# A minibinder against a clostridial acyl-CoA thioesterase

The surface covered on this target, an acyl-CoA thioesterase from [Clostridium] aminophilum, comprises its N-terminal segment, a tyrosine-bearing loop, a basic turn and its C-terminal helix and tail. The 92-residue binder meets it with strands, loops and a helix.

Target: MEEMTQLTDEQLGKIRENRNKDNTFAYEMGFQGVRLSAGHCRGELTVTEHLMNPIGSVHGGCLFTMADSTAGMAASSYGYKVTTMDADFHYLRAGIGVKKLISEAKVLKRGKRAIVVSVDVMDETERVLCTGTFTFMSLGEPYDAVKDVLKSMKK

Starting binder: GFTFTADGDILNIKFEKGEFIGSLYLDDPDDEPLPWELEVLRVIAANVLGLPSNNDVTDEQLRALFAEFKREVARGEVNPEDFDAFIRRFFQ

All structures and binding outcomes here are computed, not measured. Each step mutates the working design, the best binder so far.

## Step 1: F20W/V40F

The F20W/V40F variant looks like a far worse binder in prediction. The binder's loop residue Phe20 ordinarily packs against target Gln6, Leu7, Tyr80 and Val146, its backbone hydrogen-bonding to Gln11, while helical Val40 grazes target Leu150. With both enlarged, no reliable complex emerges. Crowding is plausible, but either mutation could be responsible.

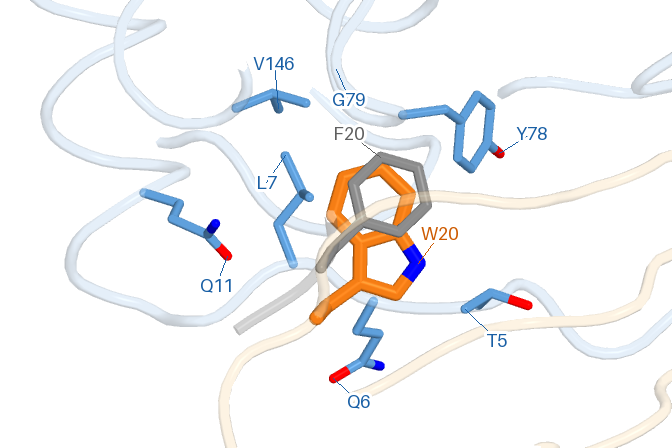
F20W near target Gln6, Leu7 and Val146, with the old side chain gray, the new orange and target residues blue. These views use one predicted model apiece and draw its polar contacts as dashes; a bond that most other predictions lack is treated as absent in the text.

## Step 2: F15N

F15N is predicted to help binding and enters the working design. This loop position touches target Met153 both as phenylalanine and as the smaller, polar asparagine, so the contacts do not explain the gain.

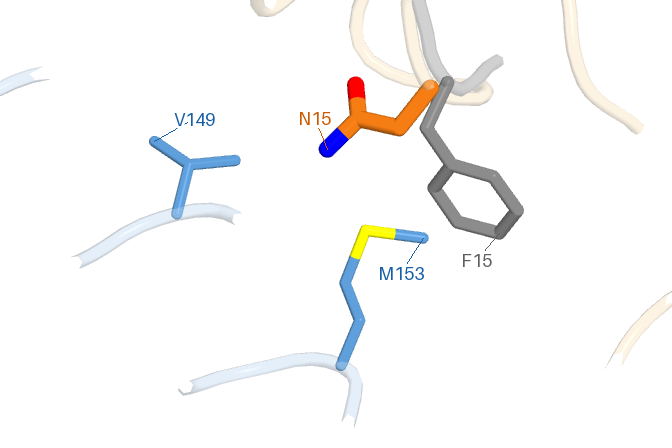
F15N beside target Val149 and Met153.

## Step 3: N12T/F20Y

What N12T/F20Y does to modelled binding is weaken it sharply. On the binder's second strand, Thr12 loses asparagine's contact with target Gln6. Tyr20 keeps target Leu7, Val146 and Gln11 but loses Gln6 and Tyr80. Target Tyr80 also trades its hydrogen bond with the backbone of binder Ser23 for one with binder Trp36. The added hydroxyl may disturb a snug site, though the mutations are not separated.

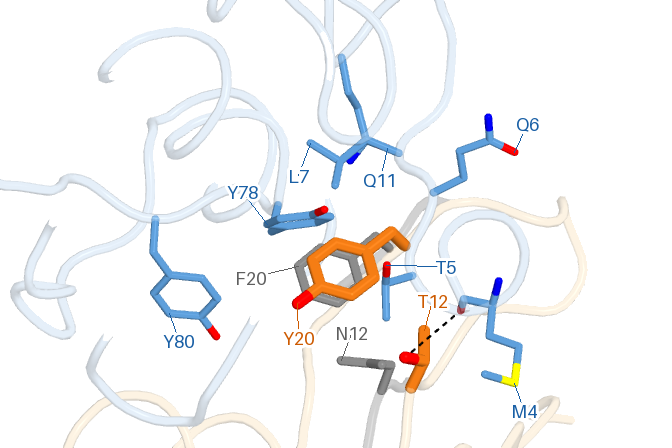
N12T/F20Y among target Gln6, Leu7, Gln11 and Tyr80.

## Step 4: G22R

The expected consequence of G22R is greatly weakened binding. Gly22, on the binder's third strand, lightly touches target Tyr80 and Val146; with arginine, no dependable binding mode is found. There is probably too little room for a large side chain.

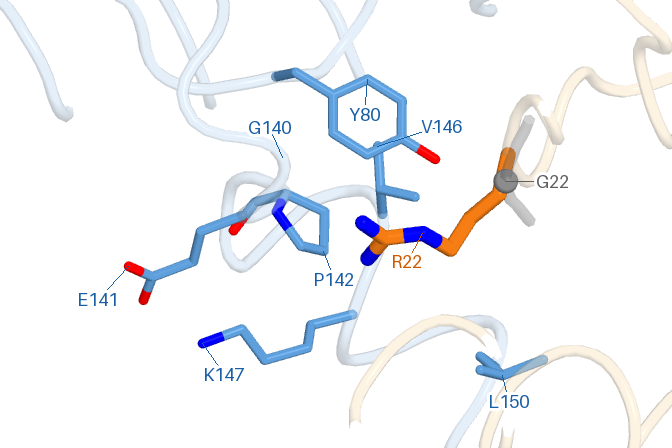
G22R overlaid on the earlier pose, near target Tyr80, Val146 and Leu150.

## Step 5: N54L

The N54L variant is modelled as a worse binder. Loop residue Asn54 hydrogen-bonds to the backbone of target Lys155 through both its side chain and its main chain. Leucine still packs against target Lys154 but makes neither bond, suggesting that this position needs a polar group.

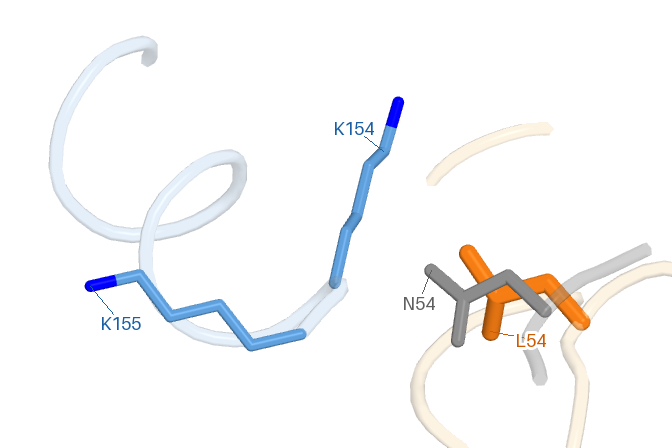
N54L beside target Lys154 and Lys155.

## Step 6: F20L

F20L is predicted to hurt binding severely. Leu20 retains target Leu7 and the backbone bond to Gln11, but no longer reaches Gln6, Tyr80 or Val146. Hydrophobicity alone seems insufficient: the flat phenyl ring bridges separate parts of the target that leucine cannot span.

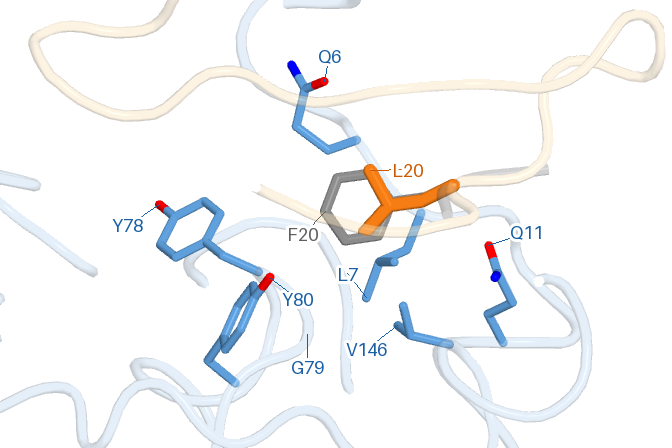
F20L among target Gln6, Leu7, Tyr80 and Val146.

## Step 7: K14E/E39S

K14E/E39S greatly weakens computed binding. Binder Lys14, on the second strand, lies against target Gln6, and helical Glu39 forms a salt bridge with target Lys154. Reversing one charge and removing the other leaves no credible complex, and the blame cannot be apportioned.

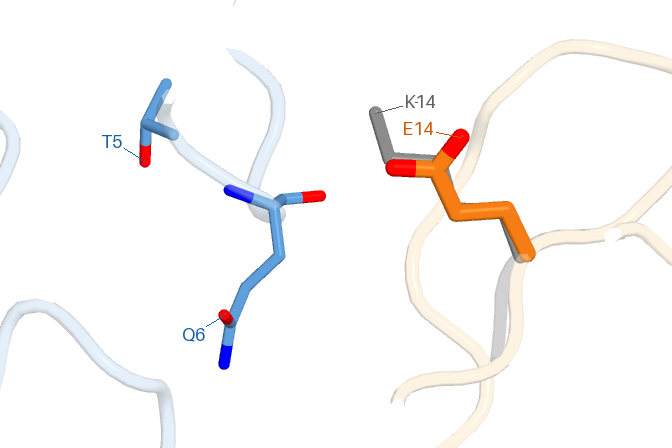
K14E overlaid on the earlier pose, near target Thr5 and Gln6.

## Step 8: V40S

The predicted consequence of V40S is much weaker binding. Binder Val40 only brushes target Leu150, yet serine leaves the complex without a well-defined arrangement. So light a contact hardly explains this; valine may instead support the packing of the binder's own helix.

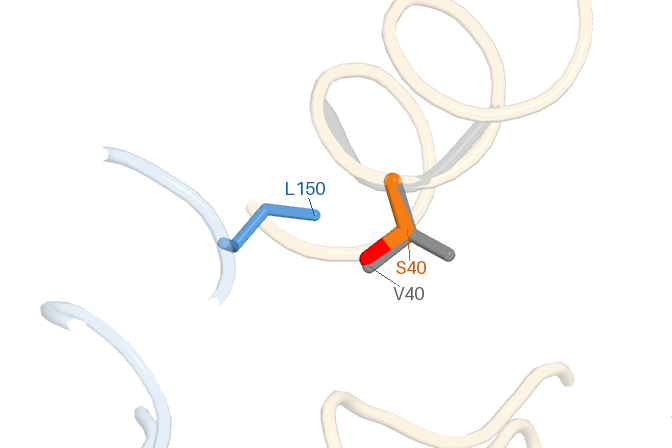
V40S overlaid on the earlier pose, beside target Leu150.

## Step 9: Y25G

The Y25G variant looks neither better nor worse in predicted binding, and Tyr25 stays. Its ring, on the binder's third strand, rests against target Lys112, which glycine scarcely reaches. That packing appears dispensable, perhaps because binder Asp27 and Asp31 also engage the lysine through salt bridges.

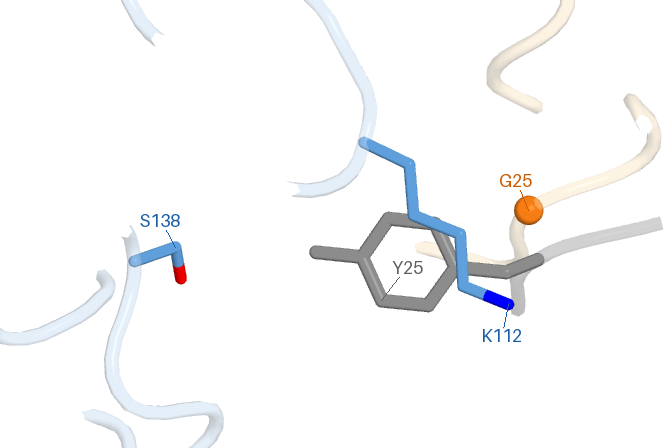
Y25G near target Lys112 and Ser138.

## Step 10: N47H/N54E

N47H/N54E seems to help binding in the model, and both mutations join the working design. Helical Asn47 hardly meets target Met153 and Lys155; histidine packs against both and hydrogen-bonds to the Met153 backbone. Glu54 gives up the bond between main chains but keeps a side-chain bond to the target's Lys155 backbone and packs against Lys154 and Lys155, where negative charge should be welcome. Binder Ser23 also gains a hydrogen bond to target Arg110. Neither mutation can be credited alone.

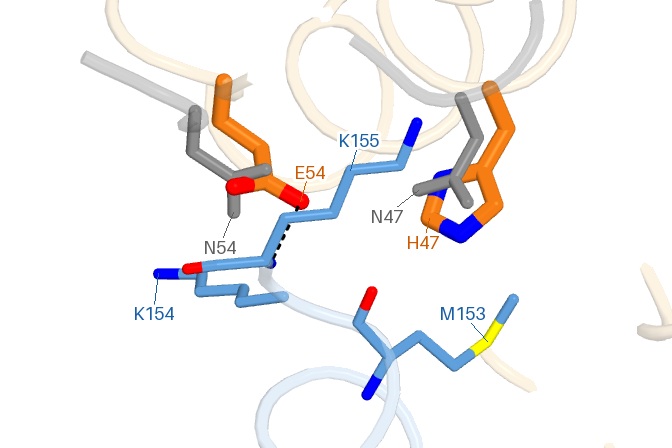
N47H/N54E beside target Met153, Lys154 and Lys155.

## Step 11: G22F/V40I

What G22F/V40I does to predicted binding is weaken it drastically. Two small binder residues, Gly22 near target Tyr80 and Val146 and Val40 near Leu150, grow larger, and no convincing complex results. Crowding at position 22 would agree with G22R, although isoleucine may contribute.

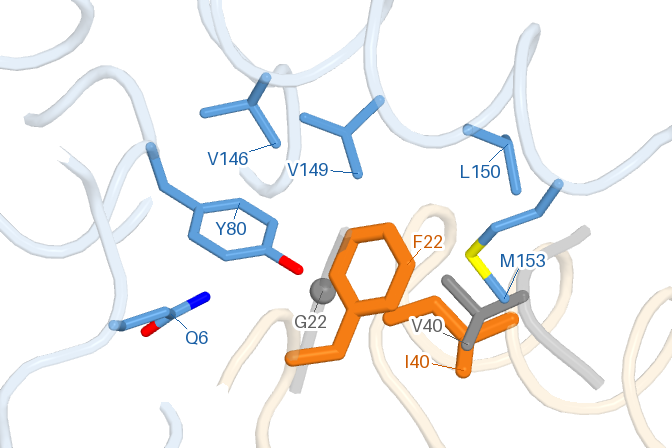
G22F/V40I near target Tyr80, Val146 and Leu150.

## Step 12: W36M

The computed consequence of W36M is weakened binding. Trp36, on the binder's helix, packs against target Tyr80, Pro142, Lys147 and Leu150. Methionine keeps only Tyr80 and adds Gly140. A slender, flexible chain apparently covers this broad patch less well than an aromatic ring.

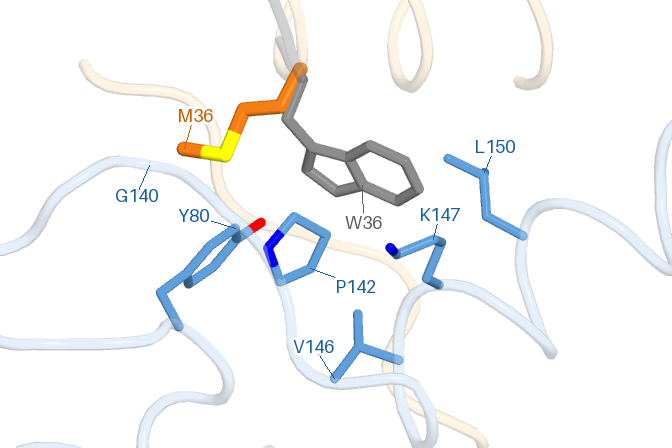
W36M among target Tyr80, Gly140, Pro142, Lys147 and Leu150.

## Step 13: N12V

The N12V variant is predicted to bind about as well as the working design, which keeps Asn12. Valine preserves the contact with target Gln6 and adds Met4. Elsewhere, binder Asp7 gains target Met4 and binder Trp36 gains Val146, while binder Ser23 loses its bond to Arg110 and binder Val43 loses Met153. These changes may cancel.

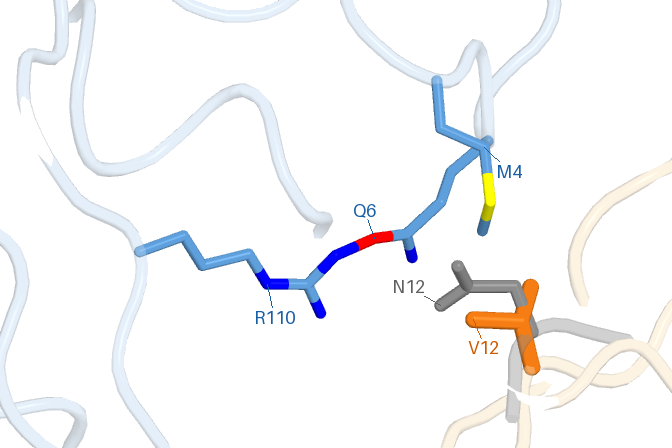
N12V near target Met4, Gln6 and Arg110.

## Step 14: W36Y

W36Y is expected to help binding and is carried forward. Tyrosine touches the same target residues as tryptophan: Tyr80, Pro142, Lys147 and Leu150. Unlike methionine, it preserves the aromatic coverage, though the contacts do not reveal why it surpasses tryptophan.

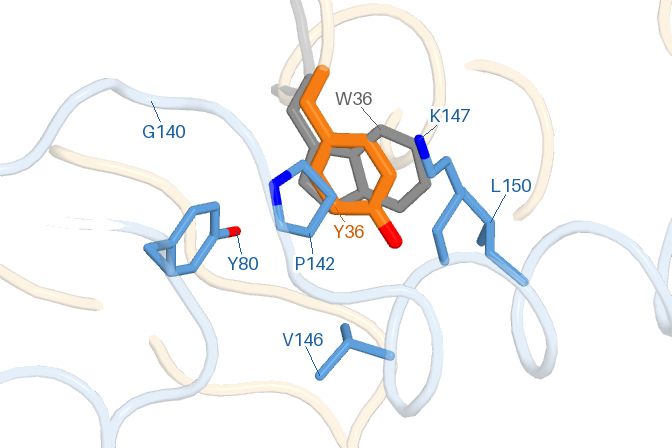
W36Y among target Tyr80, Pro142, Lys147 and Leu150.

## Step 15: G22H/L51G

G22H/L51G weakens modelled binding considerably. Binder His22 packs against target Tyr80 and hydrogen-bonds to it, but binder Tyr36 loses Tyr80, and binder Ile21 exchanges target Val149 and Leu150 for Met153. In a binder loop, Gly51 loses leucine's backbone bond to target Lys155. Histidine may displace its neighbours and glycine may loosen the loop; their shares are unresolved.

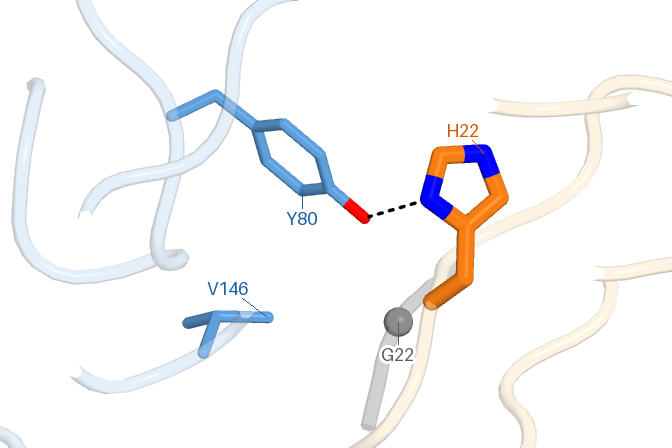
G22H beside target Tyr80 and Val146.

## What this target wants from a binder

The best design, from step 14, carries F15N/W36Y/N47H/N54E and is predicted to bind far better than the starting binder.

Final binder: GFTFTADGDILNIKNEKGEFIGSLYLDDPDDEPLPYELEVLRVIAAHVLGLPSENDVTDEQLRALFAEFKREVARGEVNPEDFDAFIRRFFQ

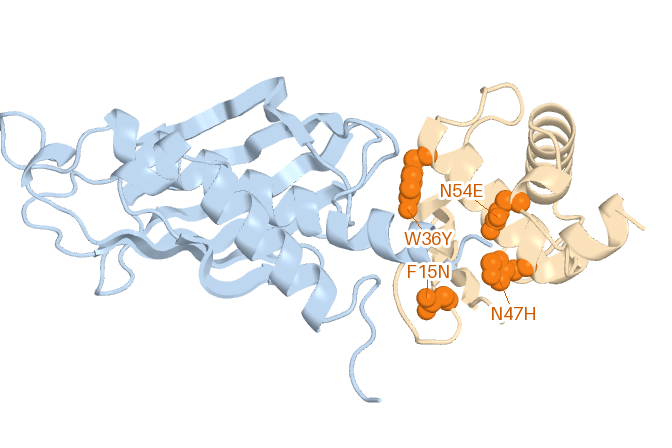
The final complex, with the target pale blue, the binder pale orange and the mutated side chains as orange spheres.

The predictions favor two aromatic anchors on the binder: phenylalanine at 20, spanning target Gln6, Leu7, Tyr80 and Val146, and tyrosine at 36, covering Tyr80, Pro142, Lys147 and Leu150. Binder Ile21 and Val43, never mutated, add hydrophobic contact with the target's C-terminal helix.

Around this core, they favor asparagine at binder position 15 and the pairing of His47 with Glu54, which hydrogen-bond to the target's C-terminal backbone. Binder Asp27 and Asp31 pair with target Lys112, and Glu39 with Lys154, though none is tested alone. Positions 12 and 25 tolerate valine and glycine, respectively.

The predictions argue against aliphatic replacements for either anchor, leucine at 54, serine at 40 and bulk at 22. Every variant that alters Phe20, Gly22 or Val40 fares far worse, so these binder residues are best kept, even though the last two make little contact with the target.